Client: The target is a bacterial biotin/lipoyl attachment protein, and the sequence may be one domain of it. The binder is a nanobody, numbered sequentially along the chain.

Target sequence: MATTEVTSEVIGSVWKVEKAAGDALAEGDLIMILESMKMEIPVEAPVAGTLSELKVAPEDSVEEDQVLCLIES

Starting nanobody: QVQLVESGGGLVQPGGSLRLSCAASGFTTSTYTMAWFRQAPGKEREGVSWLGPRRSVRTYVDSVKDRFTISRHNANNTVYLQMNMLKPEDTAIYYCAALEELGFFRDESEVLYWGQGTQVTVSS

Co-folded model of the target and the binder:
């Protein structure tokens, strides 16, 4: 049992969230899309597991290295 | 030649903190998954934390979550493990490791390179 923190690689905002807490994830599943400098930045699951927590919502600002969500495996 | 050198281990009281360092040479840590494993007396070596090739993914086993923090400092090619709120159960030899791939890498069979280990003892 382990927890994976998925962080932002950019400064920007959350444009869309595609998954909800409790959803099962396969590696590569789209979790959310960030917007940075007018570009869409996909955030995909780096590991399979359960999306245990979303820490951000659409329109939230995000900073580099900010934890966006947690995956339980 | 590849080398991983751990340091920062020692004797600490319960509730205390230690920071382990893993200095890497012969490769760039930012292109690998870097990990810390530990082996307690009488037990199998187990993974405790992983840091992906980019800083966007950090993984912790539940027993150390919220107490341990893995990080990388690219300028000196060093990976750290900050260990807070230490417990006697954390007593072990801690090993730095490098792996090529993200995924379910809790199993040491995917480790490419090991450090020599540094002893951490948590005791009154």
């Amino acid at each position: 049992m382990a927890t994976t923190e998925v962080t932002s690689e950019v400064i920007g905002s959350v444009w869309k969230v595609e998954k909800a807490a409790g959803d099962a994830l396969a590696e590569g599943d789209l979790i959310m899309i960030l917007e940075s400098m007018k570009m869409e930045i996909p955030v995909e699951a780096p590991v399979a597991g359960t999306l245990s927590e979303l820490k951000v919502a659409p329109e939230d600002s995000v900073e580099e290295d900010q934890v966006l969500c947690l995956i339980e495996s | 030649q590849v080398q991983l050198v751990e340091s920062g281990g020692g004797l600490v009281q319960p509730g205390g903190s230690l920071r382990l360092s893993c200095a890497a040479s012969g490769f760039t840590t930012s292109t690998y998954t870097m990990a810390w494993f530990r082996q307690a007396p009488g037990k199998e070596r187990e993974g405790v934390s992983w840091l992906g090739p980019r800083r966007s993914v950090r993984t912790y086993v539940d027993s150390v979550k919220d107490r341990f923090t893995i990080s990388r400092h690219n300028a000196n090619n060093t990976v750290y493990l900050q260990m807070n709120m230490l417990k006697p159960e954390d007593t072990a030899i801690y090993y730095c490791a490098a792996l090529e791939e993200l995924g379910f890498f809790r199993d040491e069979s995917e480790v490419l390179y090991w450090g020599q280990g540094t002893q951490v003892t948590v005791s009154s």

How does this template sit on the target?

Consultant: Mostly through CDR2 and the framework strand after it. In the model, the nanobody's Y60 and D62 pair backbone to backbone with the target's T3 and M1, and R58 and S56 do the same with E5 and T7. Around that seam, R54 forms a salt bridge with E9, R55 with E64 and D65, and R58 with E5. T59 hydrogen-bonds to T4, V57 packs against P46, and F104 in CDR3 rests on V47. This face of the target is rich in acid, which suits the arginines but not D62, which lies near E72. All of this, including every effect on binding discussed below, is computed from modeled structures, and no experiment has tested it.

Client: Start with R58Y, in CDR2. What happens when that arginine becomes an aromatic?

Consultant: It is strongly disfavored by the calculation. R58 pairs with E5 through its backbone and its charged side chain. Tyrosine carries no positive charge to answer E5, which probably matters here. The model finds no reliable placement for the variant, so its new contacts can't be read. The template keeps R58.

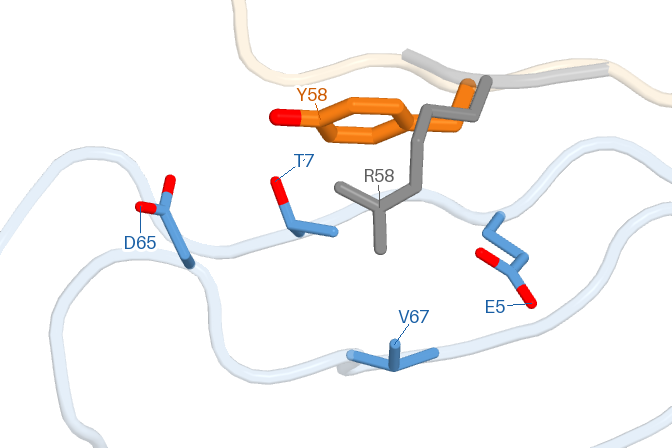
R58Y near target residues E5, T7, D65 and V67, with the old side chain in gray, the new one in orange and the target in blue. Only one of the repeated predictions is pictured each time, with dashes for its possible hydrogen bonds; the text follows the consensus of the predictions, so the two can differ.

Client: Next, a triple variant: R54H+T59G in CDR2 and R106S in CDR3.

Consultant: The calculation disfavors it. In the template, R54 bridges to E9, T59 bonds to and packs against T4, and R106 only grazes M1. Glycine has no side chain to offer T4, and that may contribute, but the three substitutions can't be separated, and the variant's pose is uncertain. None is carried forward.

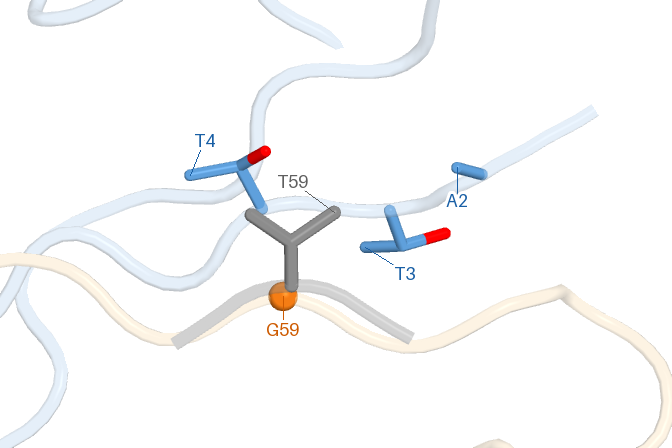
T59G, from the triple variant, beside target residues A2, T3 and T4.

Client: Then take R106V alone, at that CDR3 position.

Consultant: Disfavored, by a plain margin. That is hard to explain from contacts: R106 makes only a glancing touch on M1, and valine's placement isn't modeled with confidence. The template retains R106.

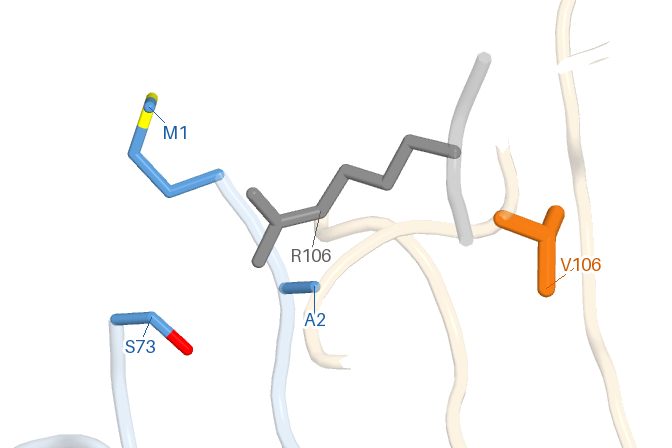
R106V near target residues M1, A2 and S73.

Client: What about three CDR3 substitutions together, F105Y+R106Y+E110A?

Consultant: The calculation is neutral, and the template stays as it is. Neither F105 nor E110 has a steady target contact beforehand, and none of the three new side chains gains one. The nanobody's Y60 does pick up packing against E5, without a visible benefit. Little changes at the interface, which fits the flat result.

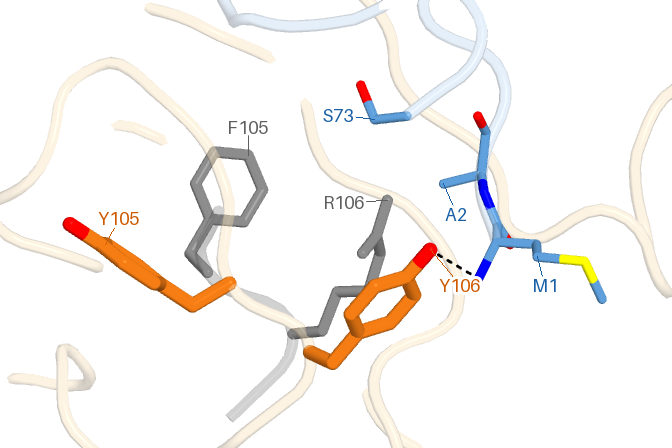
F105Y and R106Y near target residues M1, A2 and S73.

Client: Back to CDR2, with T59A on its own.

Consultant: This one is disfavored by the calculation. T59 hydrogen-bonds to the target's T4 and packs on it. Alanine is smaller and lacks the hydroxyl, so the loss of that bond is a likely reason, although the variant's own pose is unclear. T59 remains.

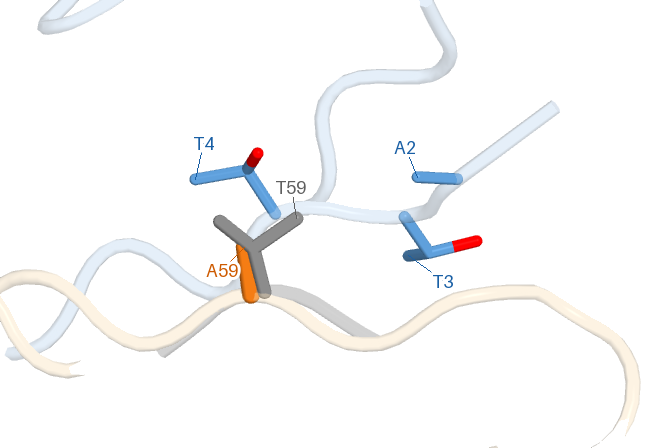
T59A beside target residues A2, T3 and T4.

Client: S56K puts a positive charge close to E9. How does that fare?

Consultant: It comes out neutral. S56 bonds to T7 through its backbone and also reaches E9. Lysine merely grazes E5, T7 and E9, and the neighboring R54 loses its salt bridge with E9. Any gain from the new charge is probably offset by those losses. S56 stays in the template.

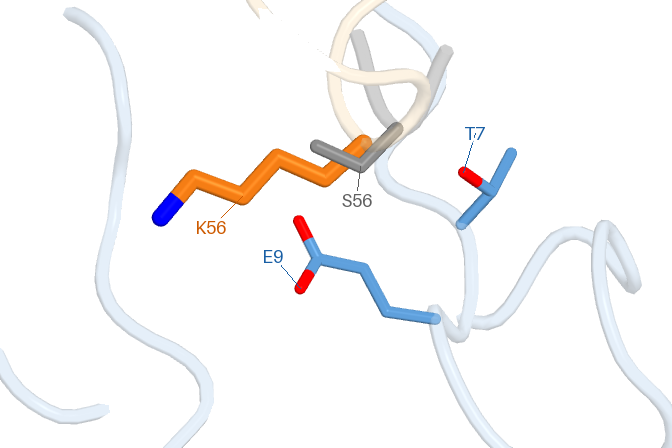
S56K near target residues T7 and E9.

Client: Now three CDR2 arginines at once: R54Y+R55K+R58G.

Consultant: The calculation strongly disfavors this variant. The template's three arginines face E9, the E64 and D65 pair, and E5, respectively. Only lysine keeps a positive charge, so weaker charge pairing is a reasonable inference, but the set doesn't show which substitution does the damage. The pose is unreliable too, and all three arginines stay.

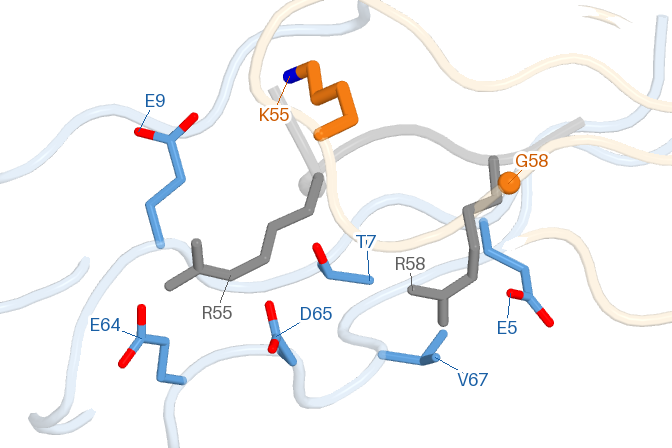
R55K and R58G, with the variant laid onto the earlier design's pose, near target residues E5, T7, E9, E64, D65 and V67.

Client: T59I keeps a branched side chain but makes it larger and greasier.

Consultant: Strongly disfavored. Isoleucine can't make the hydrogen bond that T59 makes to T4, and its extra bulk may not fit beside the target strand. No dependable pose emerges to show where it goes. Threonine is kept.

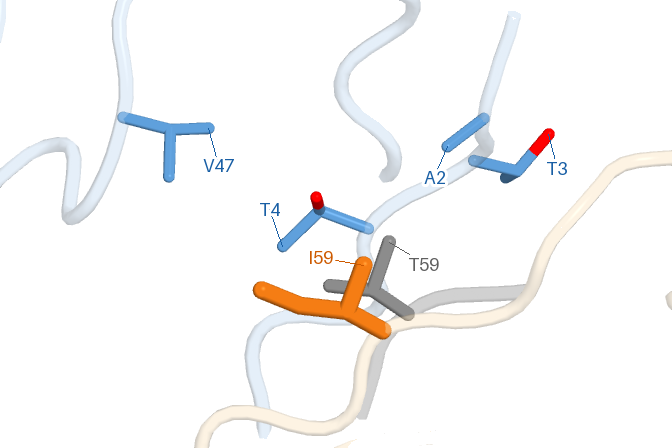
T59I near target residues A2, T3, T4 and V47.

Client: R55G removes a whole side chain from CDR2.

Consultant: It is strongly favored by the calculation, and G55 enters the template. The contacts don't explain this: R55 has salt bridges with E64 and D65 and a backbone bond to T7, while G55 only brushes T7. On paper the interface loses contacts, yet the variant is predicted to bind much better.

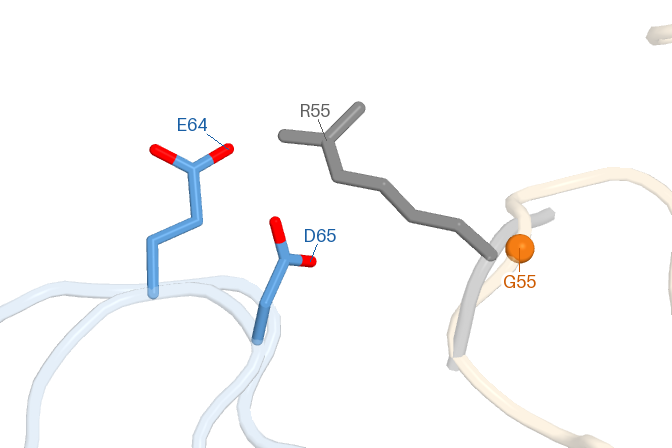
R55G near target residues E64 and D65.

Client: With G55 in place, consider V57S+T59N in CDR2 plus F105I in CDR3.

Consultant: The calculation strongly disfavors the combination. V57 packs on P46, T59 bonds to and packs on T4, and F105 lightly touches A2. Serine is less greasy than valine, so weaker packing on P46 is one possible cause, but the three effects can't be told apart and no firm pose is available. The template is unchanged.

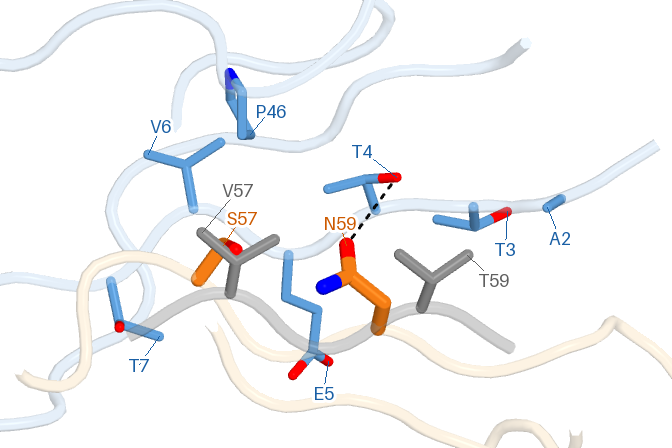
V57S and T59N near target residues A2, T3, T4, E5, V6, T7 and P46.

Client: Position 56 again, this time S56Y.

Consultant: Favored by the calculation, so Y56 joins G55 in the template. The backbone bonds to T7 survive. S56's hydrogen bond to E9 goes, but tyrosine packs across S8, E9 and E64 and hydrogen-bonds to E64. A large aromatic that also carries a hydroxyl seems well matched to this mixed patch.

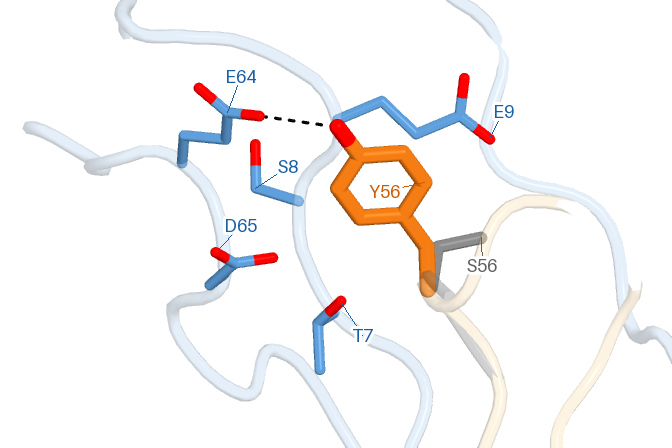
S56Y near target residues T7, S8, E9, E64 and D65.

Client: Would Y56Q, polar but not aromatic, do the same job?

Consultant: No, it is strongly disfavored. Glutamine keeps the backbone bonds to T7 and some packing on E9, but loses contact with S8 and E64. The missing aromatic surface is the likely cost. Y56 stays.

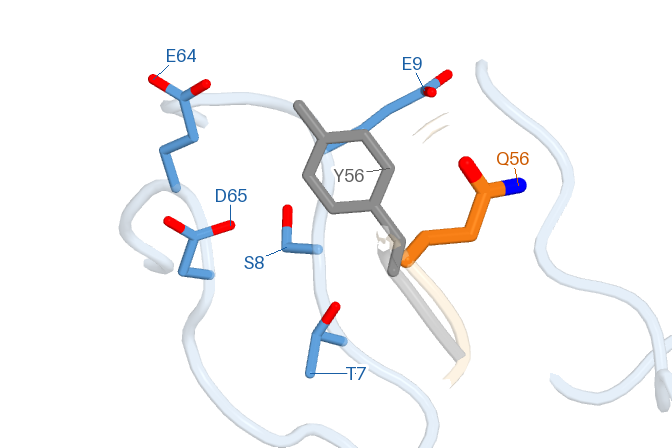
Y56Q near target residues T7, S8, E9, E64 and D65.

Client: Next, T31S in CDR1 with G103S+F104S in CDR3.

Consultant: The calculation favors this variant, and all three substitutions are carried forward. F104 gives up its packing on V47, while S103 gains a hydrogen bond to E27 and packs on it. R106 also reaches the backbone of S73, though E101 now sits near E27, acid beside acid. Residue 31 has no steady target contact before or after. The new polar contact at E27 may help, but no single substitution can take the credit.

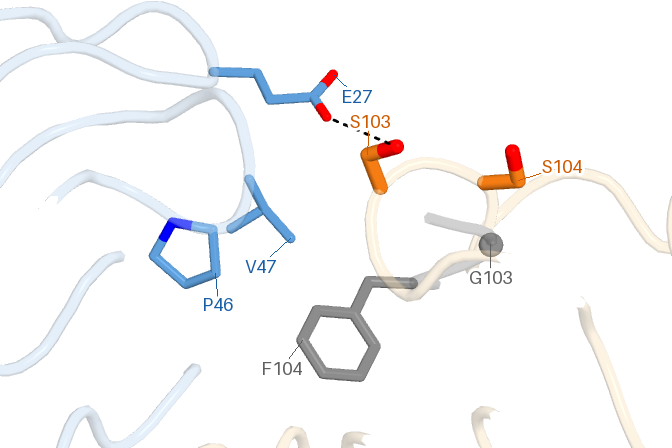
G103S and F104S near target residues E27, P46 and V47, with the old binder laid onto the new pose.

Client: G52S is a small change in CDR2. Does it register?

Consultant: Yes, it is favored, and S52 enters the template. Neither glycine nor serine touches the target steadily at this position. What changes is D62, which now packs on A2 and hydrogen-bonds to the backbone of T3. Any benefit is therefore probably indirect, and the contacts don't show how it arises.

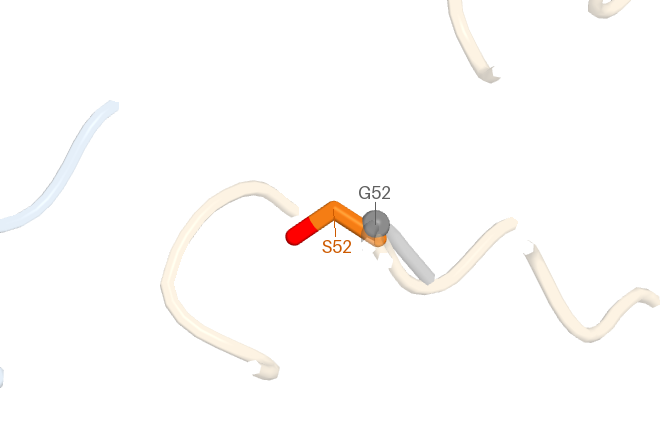
G52S, with no target residue close enough to be drawn.

Client: Position 55 is now glycine. What does G55Y do?

Consultant: The calculation strongly disfavors it. G55 has no steady target contact to lose, so the likelier problem is the bulk of tyrosine at a spot where glycine suits the model. The variant's pose is too uncertain to confirm that. G55 remains.

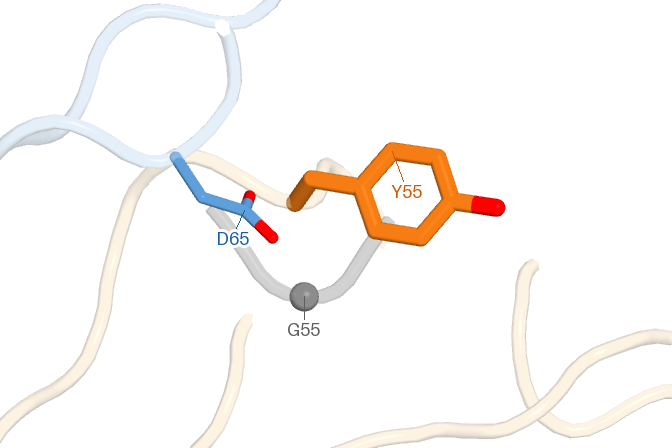
G55Y near target residue D65.

Client: Consider a greasier CDR2: R54F+Y56I+T59I.

Consultant: Strongly disfavored. F54 has no steady contact where R54 bridges to E9. I56 keeps the backbone bonds to T7 and touches E9, but loses S8 and E64. I59 still packs on T4 without the hydrogen bond. D62 and S103 lose hydrogen bonds as well. Greasy side chains can't replace these polar and charged contacts, though the shares of blame are unknown. The template holds.

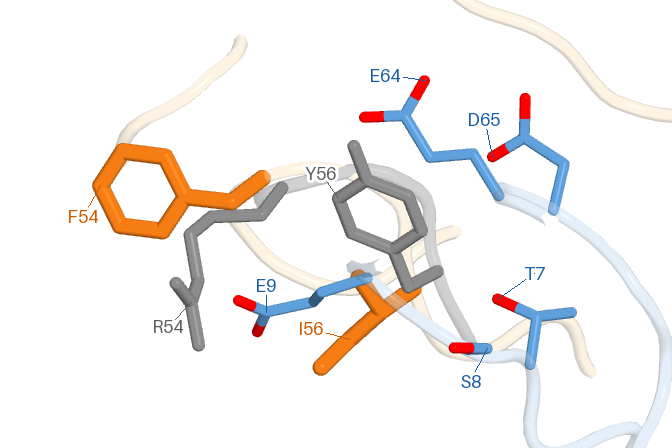
R54F and Y56I near target residues T7, S8, E9, E64 and D65.

Client: Y56G strips position 56 to its backbone. Is the backbone enough?

Consultant: It isn't, by this calculation: the variant is plainly disfavored. G56 keeps the bonds to T7 but loses everything the tyrosine side chain does at S8, E9 and E64, and D62 loses its added contacts with A2 and T3. The missing side chain is the simplest explanation. Y56 is retained.

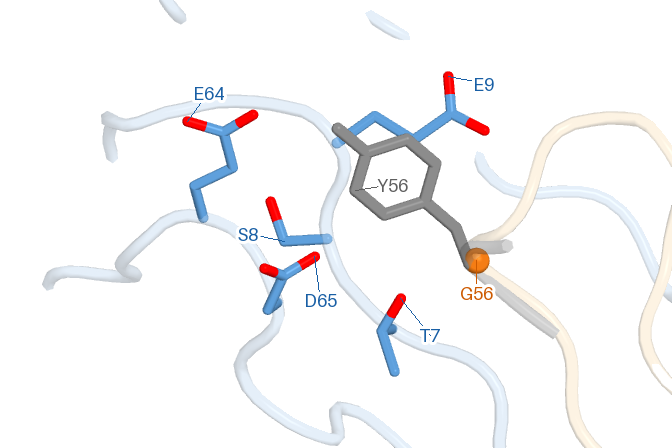
Y56G near target residues T7, S8, E9, E64 and D65.

Client: And Y56R, which brings positive charge to E64 and D65?

Consultant: It is strongly disfavored, even though arginine forms salt bridges with both acids and keeps the bonds to T7. It loses the packing on S8, and D62 loses its bond to the T3 backbone. Charge apparently doesn't make up for the aromatic ring here. The template keeps Y56.

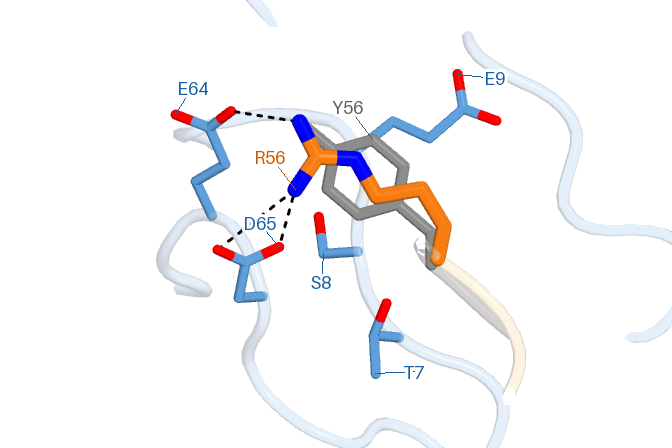
Y56R near target residues T7, S8, E9, E64 and D65.

Client: Where does that leave the template?

Consultant: The best design carries T31S, G52S, R55G, S56Y, G103S and F104S, and is predicted to bind far better than the start.

Final nanobody: QVQLVESGGGLVQPGGSLRLSCAASGFTTSSYTMAWFRQAPGKEREGVSWLSPRGYVRTYVDSVKDRFTISRHNANNTVYLQMNMLKPEDTAIYYCAALEELSSFRDESEVLYWGQGTQVTVSS

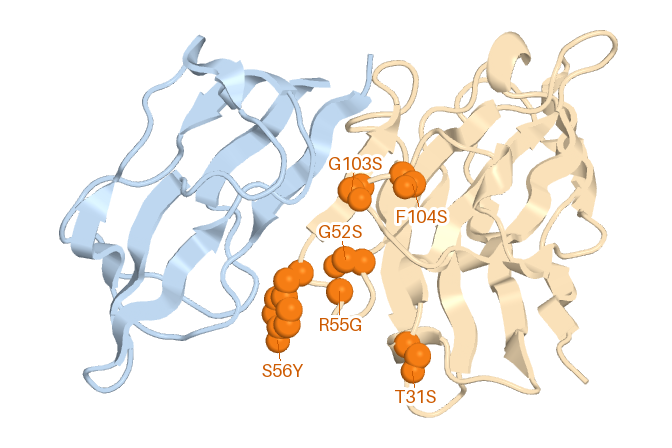
The whole final complex, with the target in pale blue, the nanobody in pale orange and the side chains that differ from the start as orange spheres.

Client: What, then, does this target want from a binder?

Consultant: The predictions favor a CDR2 strand that pairs with the target's edge from M1 to T7, with side chains matched position by position. Position 56 wants tyrosine: glutamine, glycine and arginine all fare worse, even with the backbone bonds intact. Position 59 wants threonine, small and able to hydrogen-bond to T4; alanine and isoleucine each fail alone. Position 58 wants arginine opposite E5, since tyrosine fails there. Position 55 wants glycine, with both arginine and tyrosine predicted to be worse.

Other lessons are less certain. R54 facing E9 and V57 on P46 look worth keeping, but they are replaced only in combinations. In CDR3, S103 meets E27 while L102 and F105 pack on V47, and the benefit of the serines is never separated from T31S. R106V is disfavored for no clear reason.

What to avoid is bulk at 55, greasy replacements at 59, and the assumption that more positive charge always helps on an acidic surface: R55G and Y56R both argue against it.